Mutational analysis of a nanobody designed against a Ruminiclostridium DUF2634 domain-containing protein

Target sequence: MEIEDFVLDDHYYETEAEGVLVKIHKDSMNQNTVAYANKILDLYFYKKPEIIEYILNYCVLDFYEGNYNRDEILERLKEADIEIVNDRWGCLSWKKHDLDEHIIQVEFNDEMQLSYVSIES

Starting nanobody (VHH) sequence: QVQLVESGGGLVQAGGSLRLSCAASGATFGKLNITWFRQAPGKEREFVAAVFPPGGNKTYLPSVKGRFTISRDNAKNTVYLQMSSLKPEDTAVYYCGGQRPGIRKSREDADYWGQGTQVTVSS

Folding the sequences together gives this model.
Amino acid sequence: MEIEDFVLDDHYYETEAEGVLVKIHKDSMNQNTVAYANKILDLYFYKKPEIIEYILNYCVLDFYEGNYNRDEILERLKEADIEIVNDRWGCLSWKKHDLDEHIIQVEFNDEMQLSYVSIES
Amino acid sequence: QVQLVESGGGLVQAGGSLRLSCAASGATFGKLNITWFRQAPGKEREFVAAVFPPGGNKTYLPSVKGRFTISRDNAKNTVYLQMSSLKPEDTAVYYCGGQRPGIRKSREDADYWGQGTQVTVSS
Repeated sequence: MEIEDFVLDDHYYETEAEGVLVKIHKDSMNQNTVAYANKILDLYFYKKPEIIEYILNYCVLDFYEGNYNRDEILERLKEADIEIVNDRWGCLSWKKHDLDEHIIQVEFNDEMQLSYVSIES
Repeated sequence: QVQLVESGGGLVQAGGSLRLSCAASGATFGKLNITWFRQAPGKEREFVAAVFPPGGNKTYLPSVKGRFTISRDNAKNTVYLQMSSLKPEDTAVYYCGGQRPGIRKSREDADYWGQGTQVTVSS
């Protein structure tokens, strides 16, 4: 992704890369955050199985217990959006999944170290 | 329900070390985000360090990074805060907090709280 690929939409500069919506907070947009976004996109695809296992094991399976099992969640989860807050951290968001109206999120920092997993309304 | 009990606080001279423990009982400890907070007299409670399951992912308050180390022992249902190079400004009541998976709460909040342990660093 190049800085010119991003289009301002409200509070975010947005583009789509490799089927993933990538958003950078408008107040943080510069060449450094674009470079970080490219690094995170590569790490996302490289680490995707581990990321999905993490969110399942530490939030999503428990949250959907009684409604969906592991295989049903995996089939319905779809692709994450990448949100870059600044050149040091951001979050992955599953918003357009086929489970319900909630947003599944996980925060990352540095080289895709995962931290808070949450469910948003 | 989860109960959290802190221990290991005390009086120490500047430059010294202490190890705090947060022992959990009652719930699935291994899935909790465990956070240490501190509160000095007349100040708001502040985040110190967090460890995320299974125990490799950690974050620190910038002023304690390199001096404090958080770790978790899932077999003992315990989180540790190893404090080194202590300064008078580290004087506070230290609290252990636990967050369950689910609806996100603020980083400064928790579902379960310990009662706290006093750390006093003399100059």

Residues were numbered sequentially along each chain, without an antibody numbering scheme. All structures and effects on binding were computed, and none was measured.

The site comprised a helical stretch of the target, including Tyr54, Tyr58, Asp62 and Phe63, and strands spanning Gln105 to Glu120. In the starting design, nanobody Lys31 in CDR1 paired with target Asp62, while CDR2 met target Tyr54, Tyr58 and Leu114 to Tyr116. In CDR3, Gly102 and Arg104 formed main-chain hydrogen bonds with target Ile119, and Arg104 and Arg107 formed salt bridges with target Glu107. Each design was made from, and compared with, the current lead, initially the starting sequence.

1. N33Q was predicted to impair binding. Nanobody Asn33, in CDR1, had only grazed target Tyr116, and with glutamine the complex could not be modelled with confidence. The longer polar side chain may have fitted poorly beside the aromatic ring. The starting sequence remained the lead.

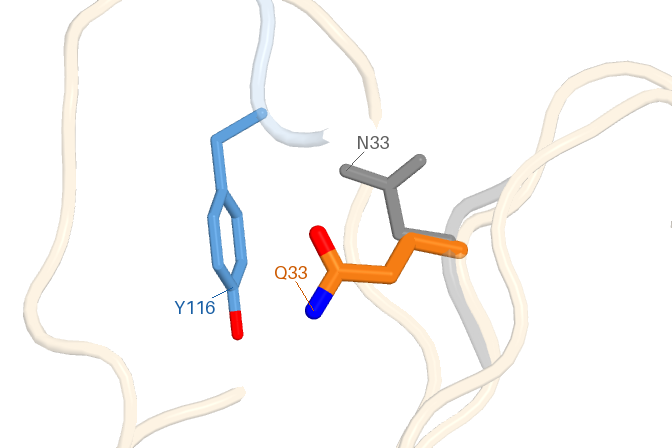
N33Q beside target Tyr116, with the old side chain in gray, the new one in orange and target residues in blue. Only one of the repeated predictions is pictured each time, with dashes for its possible hydrogen bonds; the text goes by what most predictions agree on, which may be fewer bonds.

2. P101M+A110P improved predicted binding and became the current lead. In CDR3, Pro101 had rested against target Tyr58 and Cys59, whereas methionine reached Tyr58, Tyr116 and Val117, spanning helix and strand. Nanobody Arg100 gained a salt bridge to target Asp62, and Arg104 gained one to Glu120 and a hydrogen bond to Ser118, although Arg107 left Tyr116. Position 110 made no stable contact before or after. A flexible nonpolar side chain plausibly suited the surface facing position 101, but neither mutation was tested alone.

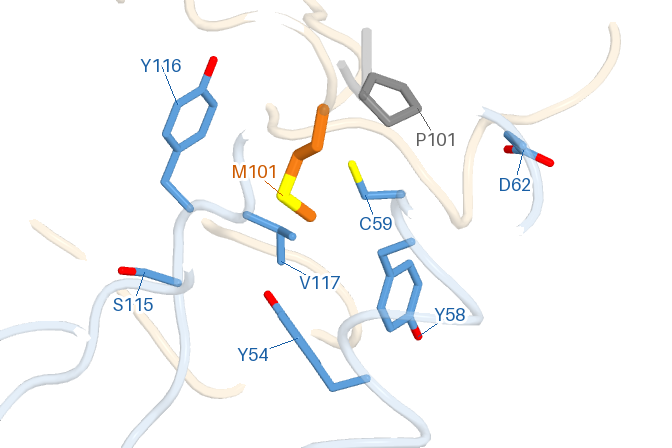
P101M with target Tyr54, Tyr58, Cys59, Asp62, Ser115, Tyr116 and Val117.

3. N33Q, made this time in the new lead, was a much poorer predicted binder. The marginal contact of Asn33 with target Tyr116 again gave way to an unreliable model of the complex. The CDR3 changes had not made glutamine acceptable, and it was discarded.

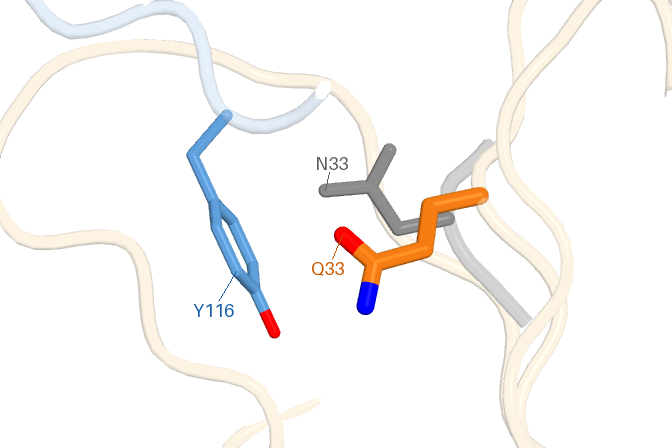
N33Q next to target Tyr116.

4. K105S reduced predicted binding and was not kept. Lys105, in CDR3, had brushed target Tyr116, and serine similarly brushed Val117. Neighbouring Arg104, however, lost its interactions with target Glu107, Tyr116 and Ser118, while nanobody Arg107 regained Tyr116. The effect was therefore probably indirect, through the arrangement of the loop.

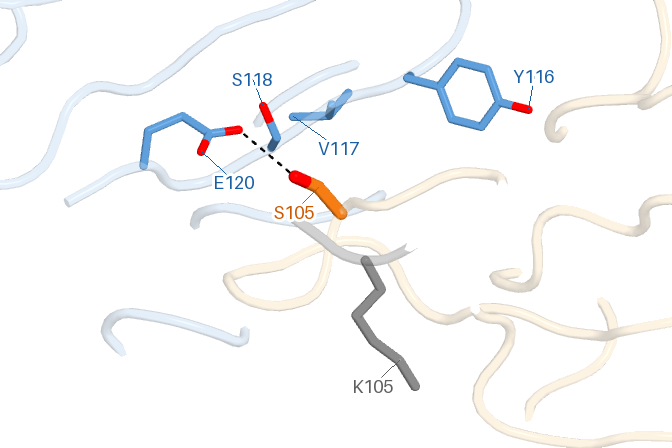
K105S with target Tyr116, Val117, Ser118 and Glu120.

5. D109E left predicted binding essentially unchanged. Neither acidic residue at this CDR3 position engaged the target consistently, so the extra methylene group had little to act on. The lead retained Asp109.

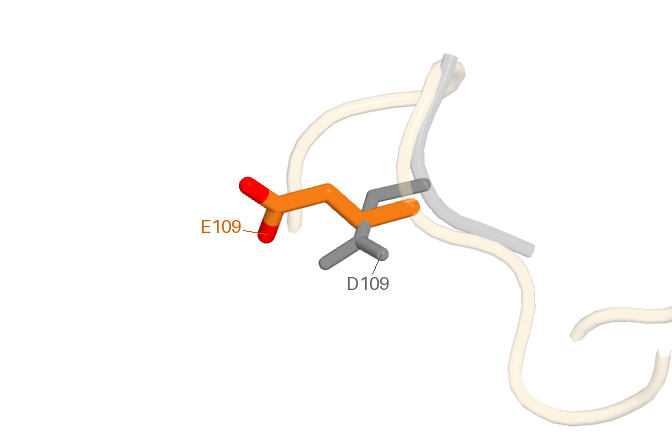
D109E, with no target residue near enough to be drawn.

6. N33V was predicted to bind much more tightly and became the current lead. Where asparagine had scarcely reached target Tyr116, valine packed against it. Nanobody Arg107 also returned to that ring as Arg104 left it, and Pro53 lost its main-chain hydrogen bond to target Tyr54. A compact nonpolar side chain probably complemented the tyrosine better than either amide, without burying an unsatisfied polar group.

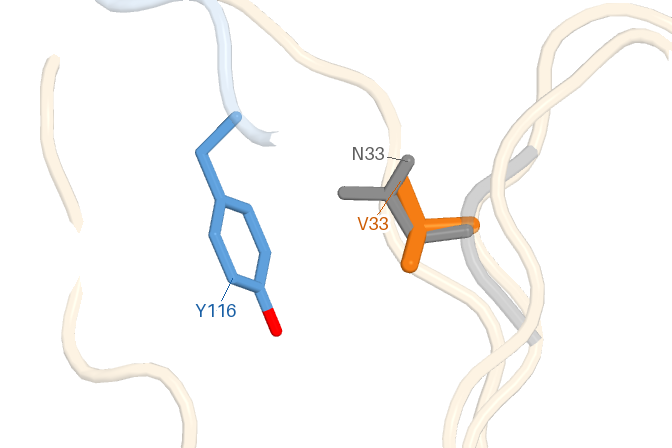
N33V beside target Tyr116.

7. R107E gave a poorer predicted binder and was dropped. The CDR3 arginine had formed a salt bridge with target Glu107 and lain against Tyr116. Glutamate kept only a faint contact with the ring, and nanobody Arg104 lost its main-chain bond to target Ile119. Replacing an ion pair with like charges was the likely cause.

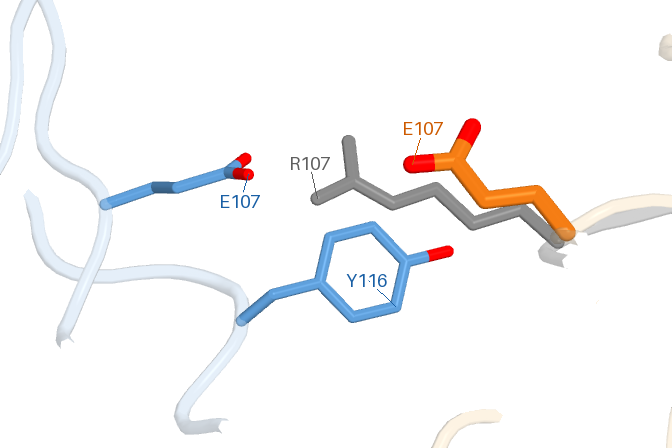
Nanobody R107E with target Glu107 and Tyr116.

8. With F52I, predicted binding was reduced, and the lead was unchanged. Phe52, in CDR2, had covered target Ser115 and Tyr116, but isoleucine reached only Ser115. Other CDR2 residues gained contacts with target Tyr54, Gln113 and Ser115. In CDR3, however, Arg107 lost target Glu107 and Tyr116, and Arg104 lost its bond to Ile119. The larger aromatic side chain may have been needed to hold Tyr116 and keep both loops seated.

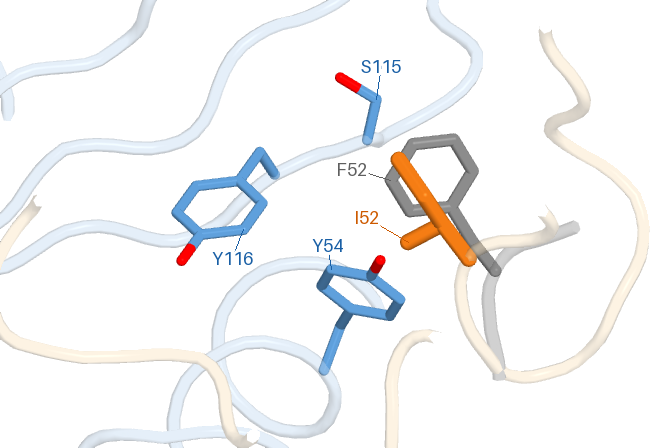
F52I with target Tyr54, Ser115 and Tyr116.

9. K105P+D109E was predicted to impair binding and was set aside. Lys105 had no persistent target contact in the current lead, whereas proline touched Ser118, and position 109 remained free. Nanobody Asn57 gained a hydrogen bond to the backbone of target Gln113, but Arg104 lost both Glu120 and its main-chain bond to Ile119. Because D109E had been neutral in an earlier lead, distortion of the loop by proline was the likelier explanation.

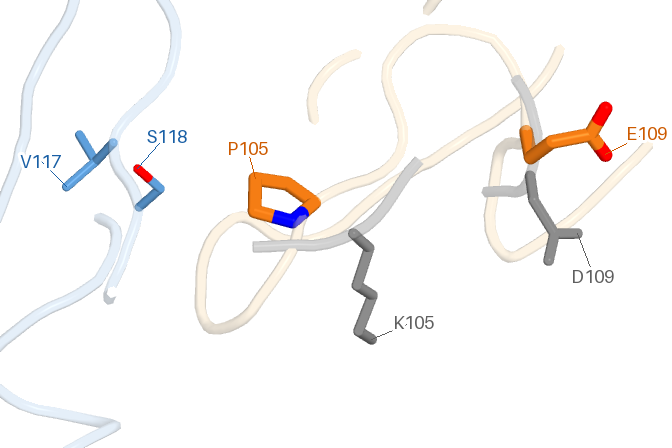
K105P+D109E with target Val117 and Ser118.

10. N57S+G102A was predicted to bind more weakly and was not adopted. In CDR2, serine preserved the hydrogen bond from Asn57 to the backbone of target Leu114, but not its packing against Gln113 and Leu114. In CDR3, alanine met target Cys59 and Asp62 instead of bonding to Ile119 as glycine had. Nanobody Ile103 also lost target Phe63 and Ile119, and Arg104 lost its main-chain bond. The added methyl group may have displaced the loop, although either mutation could have contributed.

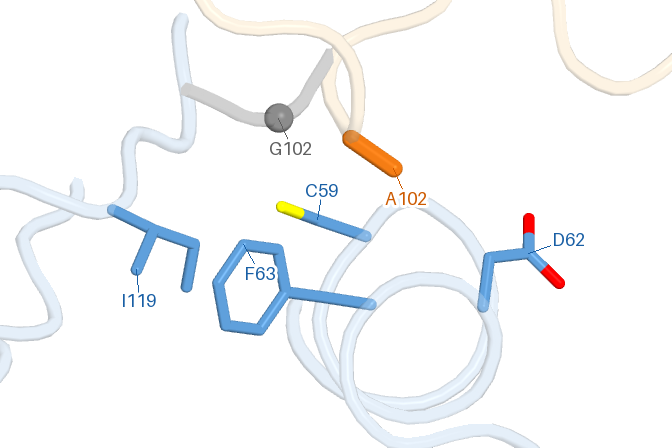
G102A with target Cys59, Asp62, Phe63 and Ile119.

11. V33I+G102L greatly reduced predicted binding and was discarded. Isoleucine still lay against target Tyr116, as valine had. Leucine only skimmed target Cys59, Asp62 and Val117, and nanobody residues 102 to 104 again lost their hold on Ile119 and Phe63. The resemblance to the alanine design suggested little room for a side chain at position 102, but a cost from Ile33 could not be excluded.

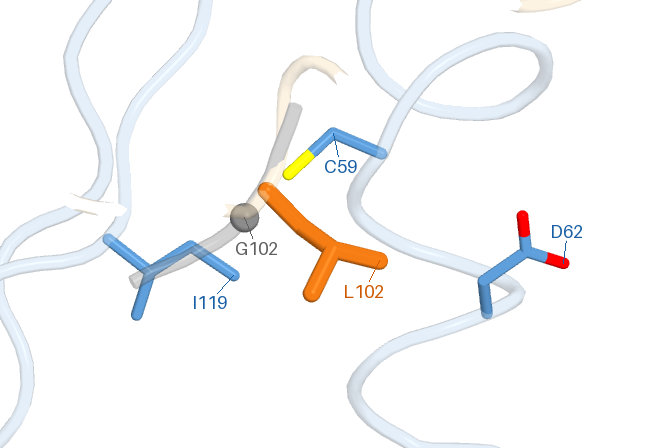
G102L with target Cys59, Asp62 and Ile119.

12. V33Q+M101P was far inferior in predicted binding, and the lead stood. Val33 and Met101 had both contacted target Tyr116, with methionine also reaching Tyr58 and Val117. No dependable binding geometry emerged after their replacement, as in the earlier glutamine designs, so the effect of restoring proline could not be separated.

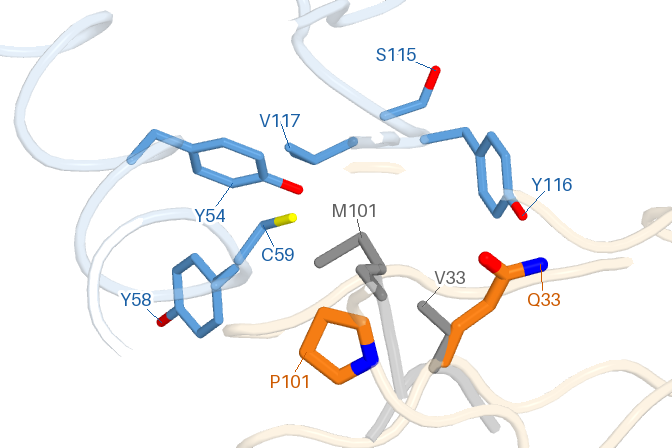
V33Q+M101P with target Tyr54, Tyr58, Cys59, Ser115, Tyr116 and Val117.

13. V33S was predicted to impair binding severely and was not carried forward. Serine lost the packing of valine against target Tyr116 and found no other stable partner. Small size alone was thus insufficient, and the position appeared to need nonpolar bulk.

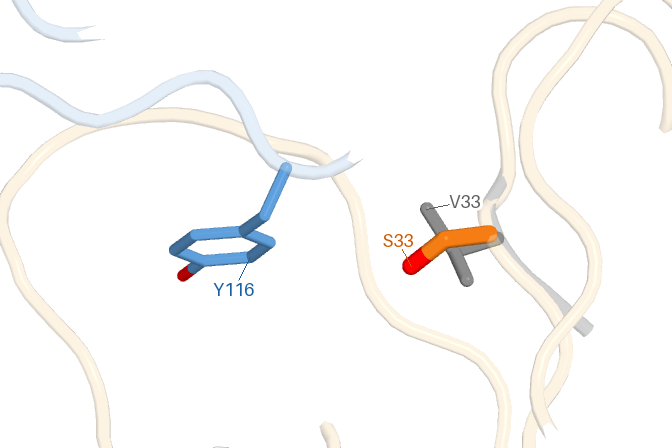
V33S beside target Tyr116.

14. For I103L, predicted binding was about the same. Leucine contacted target Phe63 and Ile119 just as the CDR3 isoleucine had, suggesting that this hydrophobic patch accepted either branching pattern. The lead kept Ile103.

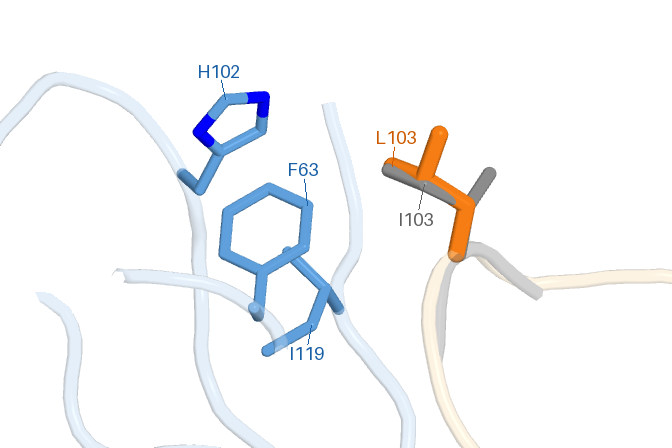
I103L with target Phe63, His102 and Ile119.

15. R104K was a comparable predicted binder and did not replace the lead. Lysine preserved the main-chain bond to target Ile119 and the packing and salt bridge with Glu120, and it also touched Ser118. Either long, positively charged side chain apparently served.

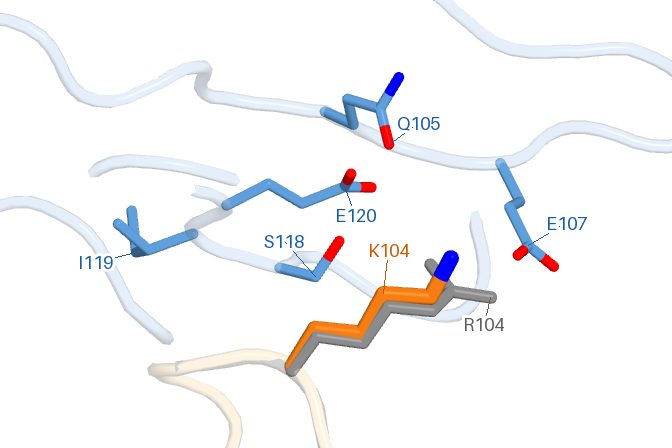
R104K with target Gln105, Glu107, Ser118, Ile119 and Glu120.

16. V33T+R104L was predicted to bind far more weakly and was dropped. Threonine, although similar to valine in shape, did not maintain contact with target Tyr116. Leucine could not form the salt bridge to Glu120 and only grazed that residue and Ile119, and positions 102 and 104 both lost their main-chain bonds to Ile119. Added polarity at position 33 and lost charge at 104 were both plausible causes.

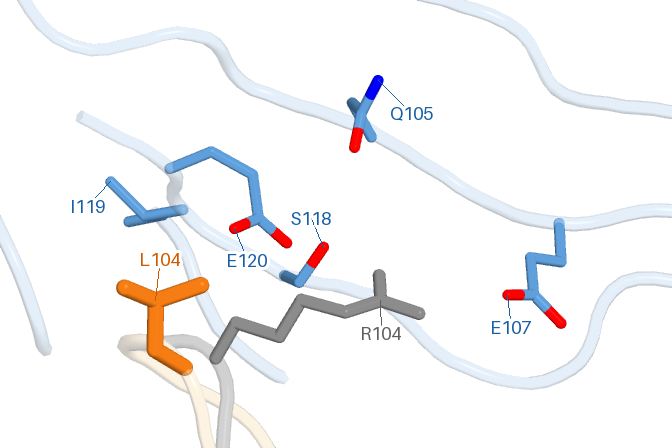
R104L with target Gln105, Glu107, Ser118, Ile119 and Glu120.

17. P54G improved predicted binding and became the current lead. Pro54, in CDR2, had packed against target Tyr58, whereas glycine hydrogen-bonded to it through the backbone. Nanobody Asn57 also gained a bond to the main chain of target Gln113. Removing the proline ring frees a backbone amide and adds flexibility, which may have let the loop settle more favorably.

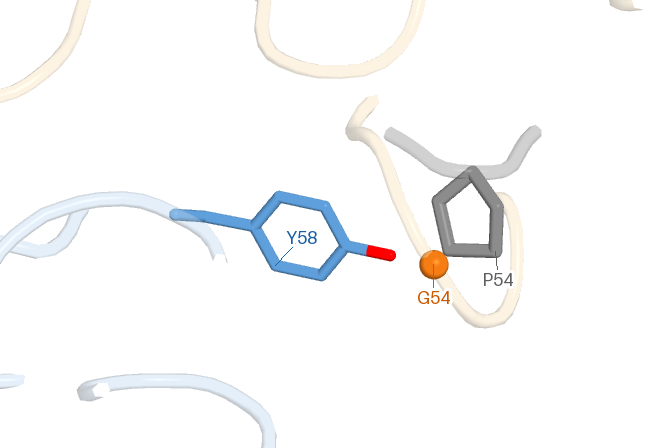
P54G beside target Tyr58.

The best design overall carried N33V+P54G+P101M+A110P. It was a far better predicted binder than the starting nanobody, and its interface was modelled with confidence.

Final sequence: QVQLVESGGGLVQAGGSLRLSCAASGATFGKLVITWFRQAPGKEREFVAAVFPGGGNKTYLPSVKGRFTISRDNAKNTVYLQMSSLKPEDTAVYYCGGQRMGIRKSREDPDYWGQGTQVTVSS

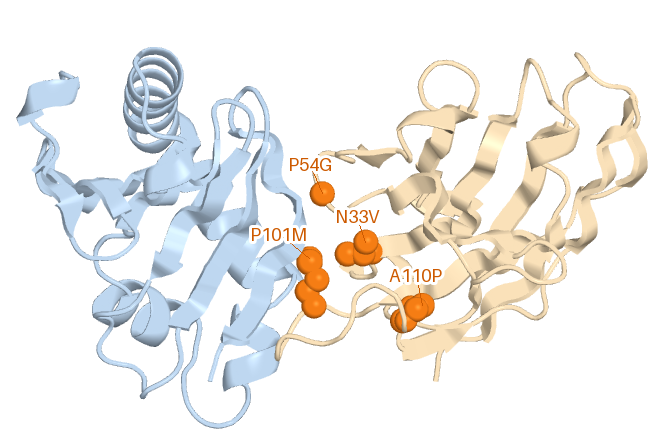
The final complex, with the target in pale blue, the nanobody in pale orange and side chains that differ from the start as orange spheres.

The predictions favored nonpolar packing around target Tyr116, supplied by a compact valine at nanobody position 33, an aromatic ring at 52 and probably methionine at 101, which also reached Tyr58 and Val117. They favored main-chain pairing of CDR3 with target Ile119, with glycine at 102 and isoleucine or leucine at 103 against Phe63. Positive charge suited the acidic target residues: arginine or lysine at 104 for Glu120, arginine at 107 for Glu107, and Lys31 and Arg100, never varied, for Asp62. In CDR2, glycine was preferred to proline at 54, and Asn57 bonded to target Asn109, Gln113 and Leu114. The models argued against polar residues at 33, isoleucine at 52, negative charge at 107 and serine at 105. Less certainly, since these were tested only in combination, they also disfavored a side chain at 102, leucine at 104 and proline at 105.